Interviewer: The target is a Rieske domain-containing protein from Flavobacteriaceae.

Target sequence: MKKILLGILILILAGSCKKDDAIQAGCVSVLLPNYSFDTGNAINLNLPQYSGLQFSGNSLYVSGYSVMGFYLYNSGGSFVAFEASDPAHAPSSCSRMTLSGIELTCQCDDGNKYELLTGQQTAGATGHCLKAYRVEQNGSIIRVYN

Starting binder sequence: HHQLERELERRQARIDFALLRELQEIAREFKREATDPRSKQIVRYIEDLIQRTRQAPSHRRQRYIQVIIQDIELLQ

The predicted pose of the binder on its target:
């Protein structure tokens, strides 16, 4: 009974919502450099430093790629990867954002905040969104690239 | 045009909050049944998303609900 009701509700929502393709819709993240990178096999969920990513709601900061690194996030059925540098301005010593729960906050005292489920700005200057990177999963390997 | 738009938003809000109430009931049942750390973390995450959804503007509510449903499916 509960599973049948949940299935009916999912069908109703799916009929009225676009798929996750709209995460970046209606906003801009063009103030950041567009560096190519590919993590290859480096992010392996079987390794202790990455194993926490198997749990919904968990994230991990990954350095050494992109502009100022990226956050890799388990949204409960898929992984997303977002640039750690605040998209609202050029990279700087204060612009690597910090994460609490699903909220990213710029450290430049500008009030800029973003949330990981849509990538949209939730506070500060309006109209920006997180810079997303491509994510592919093959078994325990999470490949992030641009 | 504005009157119709406001009426459609009110109807969507009624649907969203009715659905959220059902999702909270389902989450409470899984909370009573969860015995392993993974399921307990998923239930906590769902509960947090439900509270955030109550406070979110309409354009974010549907995405949050979609994620809640996805995480409930992981518990099944």
């Amino acid at each position: 009974m509960k599973k049948i009701l949940l299935g009916i509700l999912i069908l109703i929502l799916a009929g009225s919502c676009k798929k996750d393709d709209a995460i970046q819709a209606g906003c801009v993240s063009v103030l950041l450099p567009n560096y190519s990178f590919d993590t290859g096999n480096a992010i392996n969920l079987n390794l202790p430093q990455y194993s926490g990513l198997q749990f919904s709601g968990n994230s991990l900061y990954v350095s050494g790629y992109s502009v100022m690194g990226f956050y890799l996030y388990n949204s409960g059925g898929s992984f997303v990867a977002f640039e750690a540098s605040d998209p609202a301005h050029a990279p700087s010593s204060c612009s690597r954002m910090t994460l609490s729960g699903i909220e990213l906050t710029c450290q430049c005292d500008d009030g800029n905040k973003y949330e990981l489920l849509t990538g949209q700005q939730t506070a500060g200057a309006t109209g920006h969104c997180l810079k997303a990177y491509r994510v592919e999963q093959n078994g325990s390997i999470i490949r992030v690239y641009n | 045009h504005h009157q119709l738009e406001r009426e459609l938003e009110r109807r969507q809000a009624r649907i969203d909050f009715a659905l959220l109430r059902e999702l909270q009931e389902i989450a409470r049942e899984f909370k009573r049944e969860a015995t392993d750390p993974r399921s307990k973390q998923i239930v906590r995450y769902i509960e947090d998303l439900i509270q955030r959804t109550r406070q979110a503007p309409s354009h974010r509510r549907q995405r949050y609900i979609q994620v809640i449903i996805q995480d409930i499916e992981l518990l099944q």

Designer: Every structure and binding effect discussed here is predicted, not measured.

Interviewer: What do L49F and R60Y do to the starting binder?

Designer: Together they are predicted to diminish binding. They put aromatic rings on helices 2 and 3, but neither design can be placed reliably on the target, so contacts offer no explanation. The starting design remains the current lead.

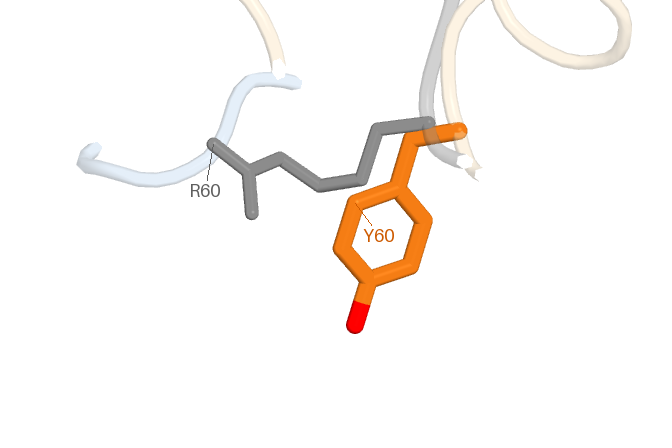
R60Y is shown with the old binder laid onto the new pose, the old side chain gray and the new orange; target residues, blue in close-ups, are too distant to appear. Throughout, dashed lines are the polar contacts of just the one model drawn; only those that persist from model to model count as bonds in the text.

Interviewer: How about R38Y and Q41N, both in helix 2?

Designer: This pair is predicted to boost binding, and the variant becomes the current lead. A defined pose emerges, with binder N41 resting against target F55 and hydrogen bonding to the backbone of target S56, while binder Y38 grazes target Q54. The shorter amide may suit that loop, though neither substitution can be credited alone.

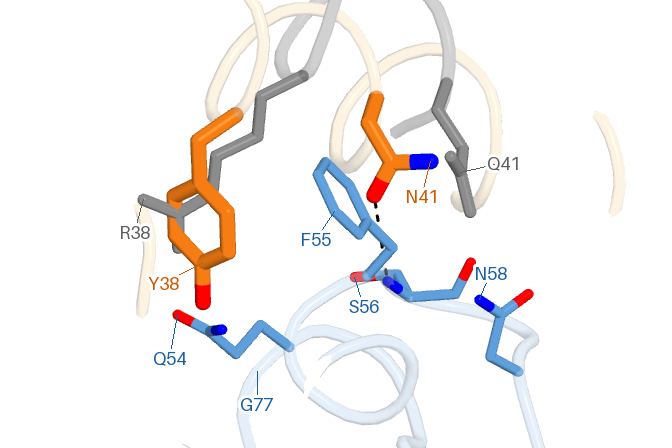
Q41N and R38Y are shown with target Q54, F55, S56, N58 and G77.

Interviewer: What happens with I72L in helix 3?

Designer: It is predicted to diminish binding and is dropped. Either side chain touches target L6. Elsewhere, binder L49 and Y64 lose contact with target L117 and T118, respectively, while binder R60 gains target E115. The altered branching may change how the helix sits.

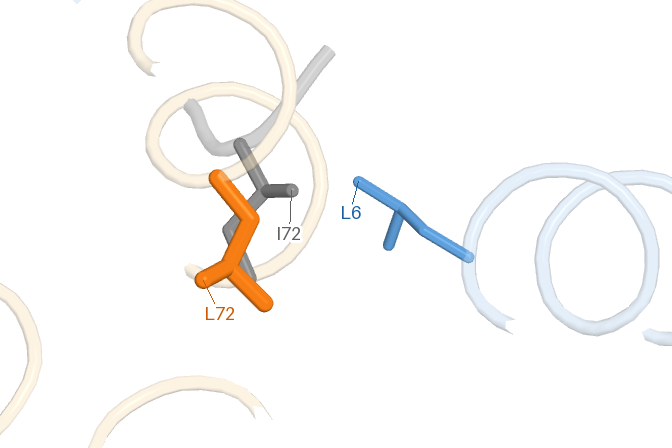
I72L is shown beside target L6.

Interviewer: And Q51H in helix 2 with Q70E in helix 3?

Designer: The prediction is a boost to binding, so both join the current lead. Binder position 51 has no consistent target contact before or after, and E70 gains only a light touch on target G76 and S78. The pose shifts, however. Binder H59 now hydrogen bonds to target Q120, binder R60 trades target T122 for E115, and binder R63 meets target L117. Binder L49 and Y64 release target L117 and T118. This rearrangement may explain the gain, but which substitution drives it is unclear.

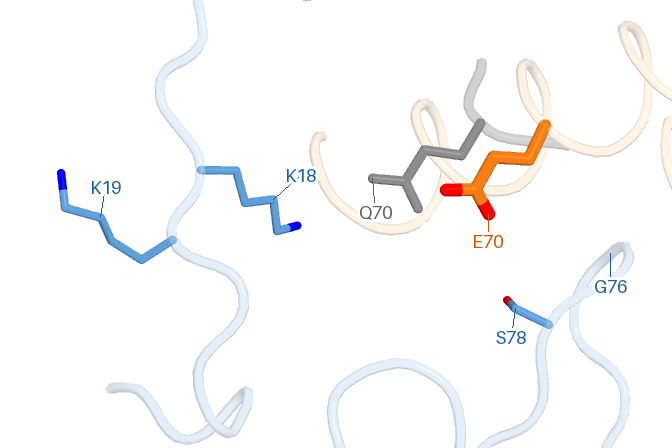
Q70E is shown with target K18, K19, G76 and S78.

Interviewer: What does R60Y do by itself on this lead?

Designer: It is predicted to diminish binding sharply, so arginine stays. Binder R60 lies against target E115 and T118, whereas the tyrosine variant has no reliable pose. A flexible, positive side chain plausibly suits the acidic glutamate better than a neutral ring does.

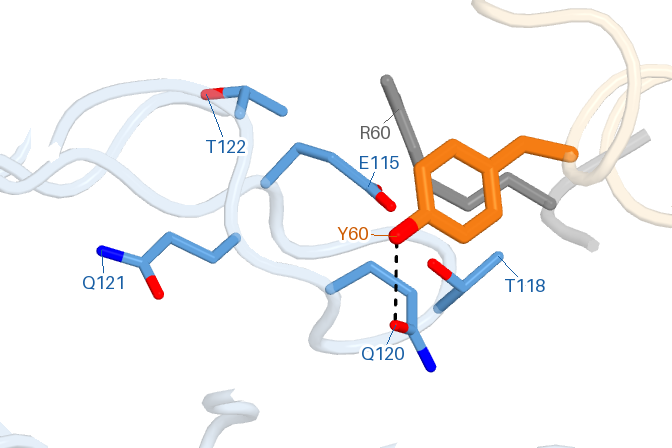
R60Y is shown with target E115, T118, Q120, Q121 and T122.

Interviewer: How does L74Q in helix 3 fare?

Designer: Predicted binding is greatly diminished, and leucine is kept. Binder L74 sits against target G76, but glutamine finds no lasting partner. The pose moves, separating binder Y38, H59 and R60 from target F55, Q120 and E115, respectively. Nonpolar packing against the glycine loop may help hold the whole binder in position.

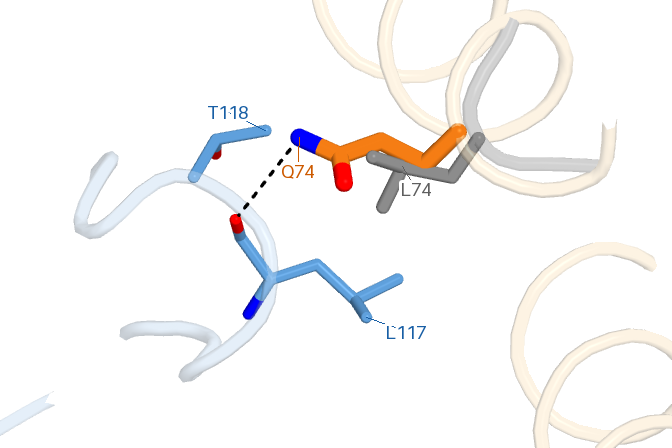
L74Q is shown with target L117 and T118, the old binder laid onto the new pose.

Interviewer: What about R52Q in helix 2 together with R60M?

Designer: They are predicted to diminish binding substantially, and neither is retained. In the current lead, binder R52 contacts target I102, and binder R60 contacts target E115 and T118. With both positive charges removed, the binder's placement becomes uncertain. Arginine's reach or charge may matter, but the two effects cannot be separated.

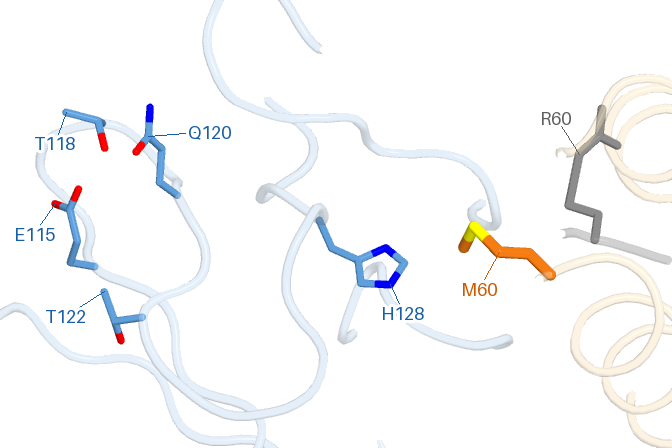
R60M is shown with target E115, T118, Q120, T122 and H128.

Interviewer: What follows from Y45T in helix 2 and Y64N in helix 3?

Designer: Binding is predicted to diminish steeply, so both tyrosines stay. Binder Y45 nestles against target S56, G57, Y73 and S75, hydrogen bonding to Y73 and the S75 backbone. Binder Y64 touches target E115 and L117 and hydrogen bonds to E115. The variant has no dependable pose, perhaps because small polar side chains cannot supply the rings' surface and reach.

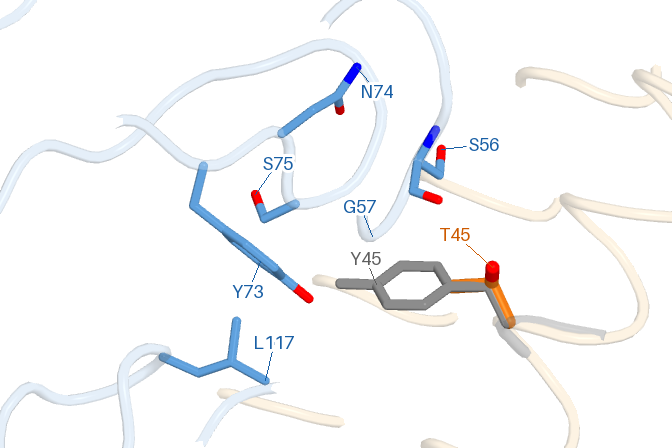
Y45T is shown with target S56, G57, Y73 and S75, the variant laid onto the earlier design's pose.

Interviewer: And D71Q in helix 3?

Designer: That substitution is predicted to diminish binding and is set aside. Glutamine preserves aspartate's hydrogen bond to target S56 and its contact with target G76, even adding a bond to the G76 backbone. Yet binder Y45, R63 and V67 lose packing against target Y73, L117 and S75, respectively. Accommodating the longer side chain may cost more than the added bond returns.

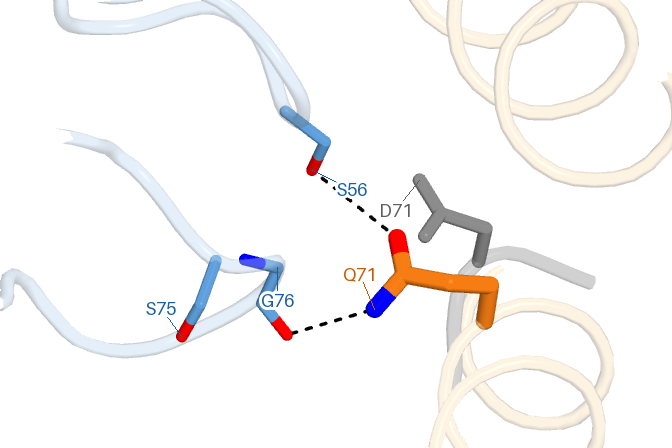
D71Q is shown with target S56, S75 and G76.

Interviewer: What is the effect of I69G, in the same helix?

Designer: It is predicted to diminish binding severely, leaving the current lead unchanged. Binder I69 packs against target L9, while glycine merely brushes target L13 in a different pose. Losing that hydrophobic fit is a likely cause, and glycine may also loosen the helix.

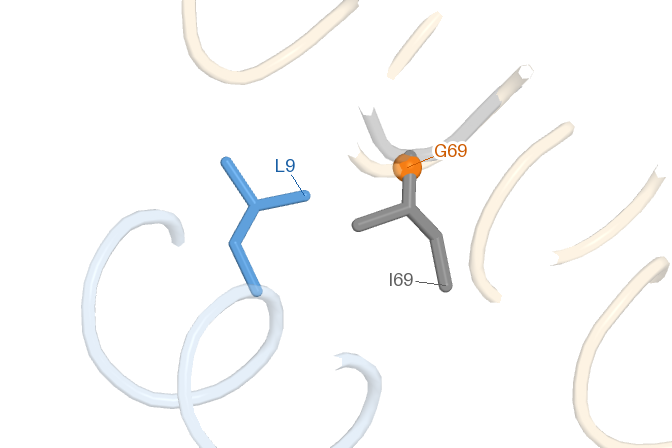
I69G is shown with target L9, the old binder laid onto the new pose.

Interviewer: How does Y45I compare with the current lead?

Designer: Its predicted binding is far lower, so tyrosine remains. Binder Y45's packing and hydrogen bonds around target Y73 and S75 give way to an uncertain pose. This variant isolates the position and suggests that hydrophobicity alone is insufficient, since isoleucine lacks both the flat ring and the hydroxyl.

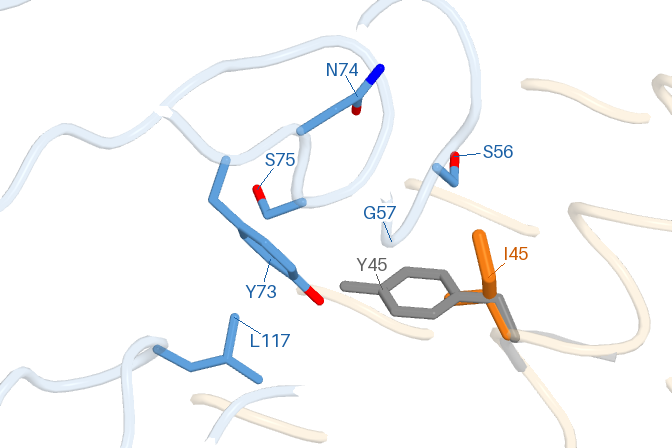
Y45I is shown with target S56, G57, Y73 and S75, the variant laid onto the earlier design's pose.

Interviewer: What about R52M in helix 2 with R63N in helix 3?

Designer: The combination is predicted to diminish binding greatly and is discarded. Binder R52 normally meets target I102, while binder R63 lies along target L117 and T118 and hydrogen bonds to the L117 backbone. The variant cannot be placed with confidence. Asparagine may be too short to reach that backbone, though either substitution could be responsible.

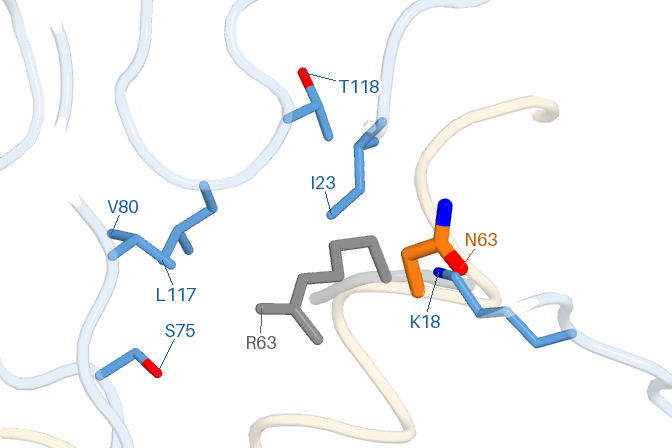
R63N is shown with target S75, V80, L117 and T118, the variant laid onto the earlier design's pose.

Interviewer: What does D71N do?

Designer: It is predicted to boost binding strongly, making this variant the current lead. Binder N71 keeps the hydrogen bond to target S56 and the contact with target G76, and adds a bond to the target S75 backbone, although binder Y45 stops packing against S75. Unlike charged aspartate, asparagine's side chain can donate hydrogen bonds. Glutamine can too, so the benefit probably depends on having an amide at aspartate's length.

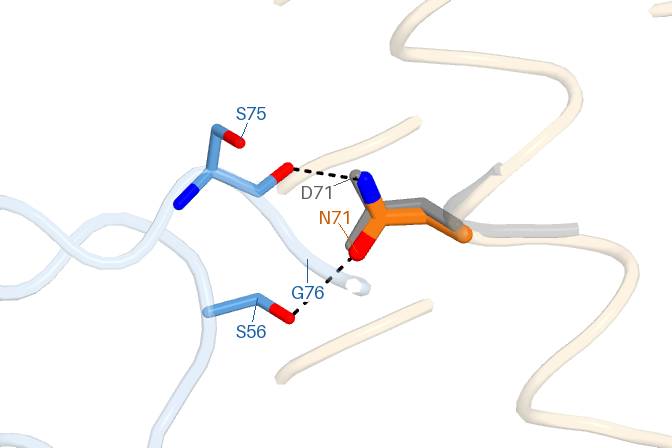
D71N is shown with target S56, S75 and G76.

Interviewer: How do Y64G and N71Q fare together?

Designer: They are predicted to diminish binding heavily, and neither carries forward. Binder position 64 loses target E115 and L117, and binder position 71 loses target S56, S75 and G76. As the pose shifts, binder Y38 leaves target F55, and binder N41 and Y45 lose contacts with target S56. Removing the ring and lengthening the amide may both contribute.

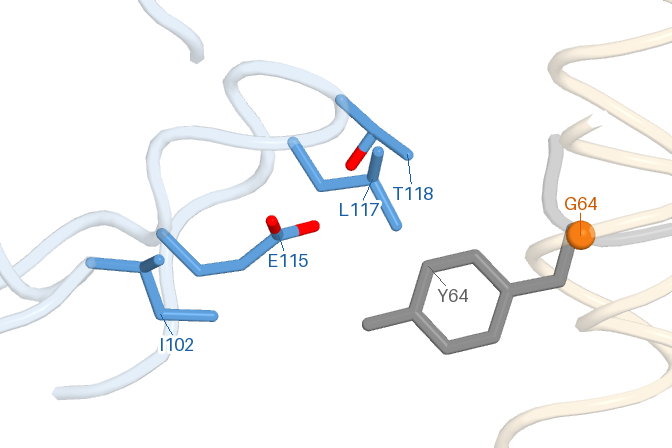
Y64G is shown with target I102, E115, L117 and T118.

Interviewer: And Y38G with Y45S, in helix 2?

Designer: Modelled binding diminishes sharply, so the current lead stands. Binder Y38 ordinarily leans on target F55, and binder Y45 on target S56, G57 and Y73. Without these rings, no convincing pose emerges. That fits the other replacements of Y45, leaving the separate importance of Y38 unresolved.

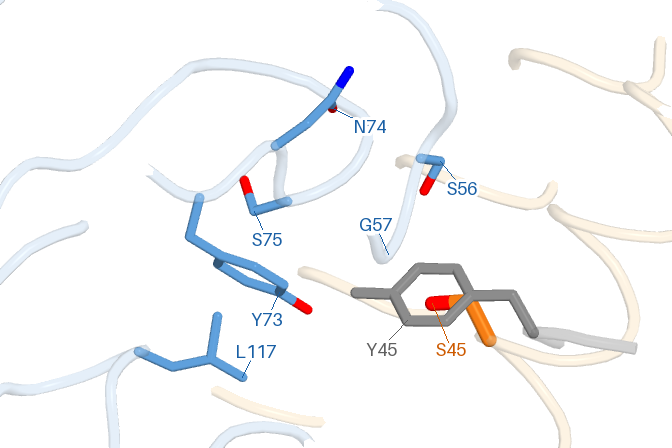
Y45S is shown with target S56, G57, Y73 and S75.

Interviewer: What happens with E33Q in helix 1 and Q66E in helix 3?

Designer: Predicted binding is about the same, and the pair is not adopted. Binder position 33 has no persistent target contact either way, and Q66E removes only a glancing touch on target C17. Both positions appear peripheral, which may explain why the charge changes are tolerated.

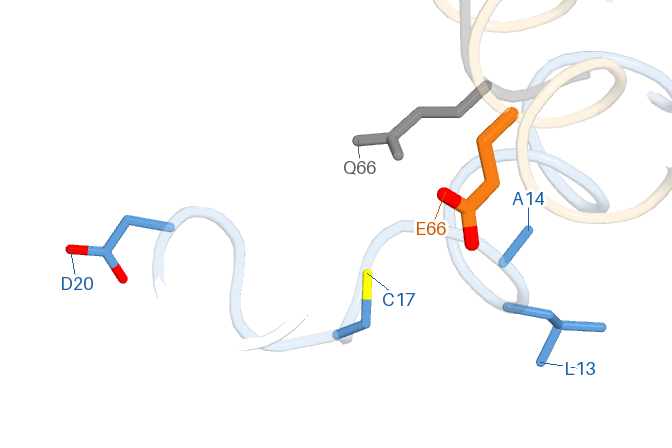
Q66E is shown with target L13, A14, C17 and D20.

Interviewer: How about L19N and L23S, both in helix 1?

Designer: They are predicted to leave binding essentially unchanged, and the current lead keeps its leucines. Binder L19 only skims target I12, while binder L23 and both polar replacements make no sustained target contact. This part of helix 1 seems to contribute little to the interface.

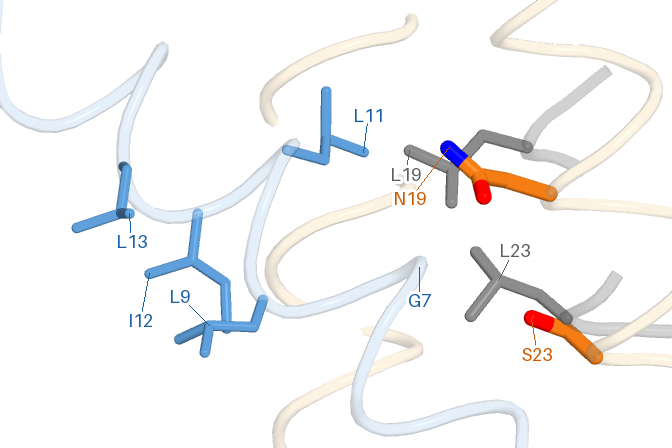
L19N and L23S are shown with target G7, L9, L11, I12 and L13.

Interviewer: What do N41Y in helix 2 and I69L in helix 3 do?

Designer: They are predicted to diminish binding by a wide margin and are not kept. Binder Y41 still touches target F55, but hydrogen bonds to target N58 instead of the S56 backbone. Binder L69 meets target L11 in place of L9, and the pose shifts. Either the added bulk or the altered branching could displace the binder.

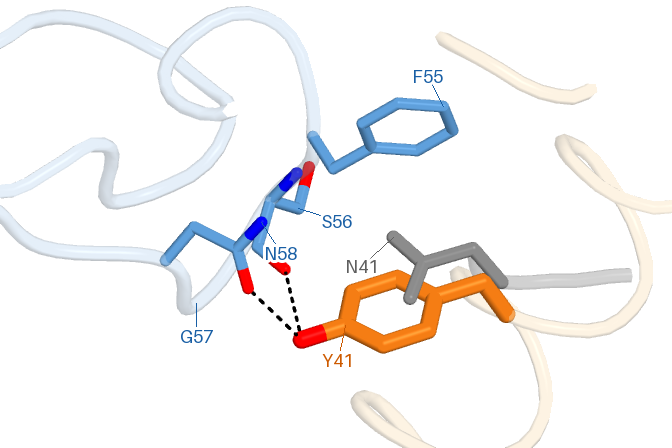
N41Y is shown with target F55, S56, G57 and N58.

Interviewer: Which design comes out best overall?

Designer: The one carrying R38Y, Q41N, Q51H, Q70E and D71N. Together these are predicted to boost binding greatly over the start, with a confidently modelled interface.

Final binder sequence: HHQLERELERRQARIDFALLRELQEIAREFKREATDPYSKNIVRYIEDLIHRTRQAPSHRRQRYIQVIIENIELLQ

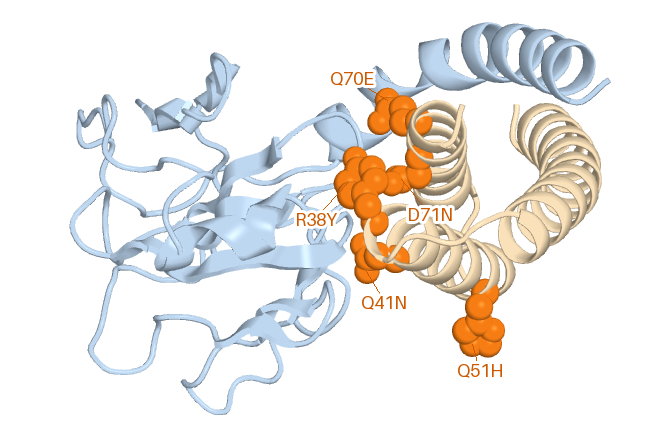
The whole final complex is shown with the target pale blue, the binder pale orange and side chains that differ from the start as orange spheres.

Interviewer: What does this target want from a binder?

Designer: The predictions favor an interface built from binder helices 2 and 3. Single substitutions give the clearest guidance: tyrosine at binder position 45 against target S56, G57 and Y73, a short amide at 71 for target S56 and the S75 backbone, and arginine at 60 beside target E115. They also favor nonpolar binder residues I69, I72 and L74, with even the branching mattering at 72.

Paired substitutions give less certain support for binder Y38 and N41 at the target's F55 and S56 loop, binder R52 at target I102, and binder R63 and Y64 around target E115, L117 and T118. Binder H59 and V67 also make contacts, but their preferences are untested.

The predictions argue against shrinking the interface tyrosines, neutralizing the contacting arginines, lengthening the amide at 71, or replacing the nonpolar contacts of helix 3 with glycine or a polar side chain. An added hydrogen bond appears useful only when most of the surrounding packing survives.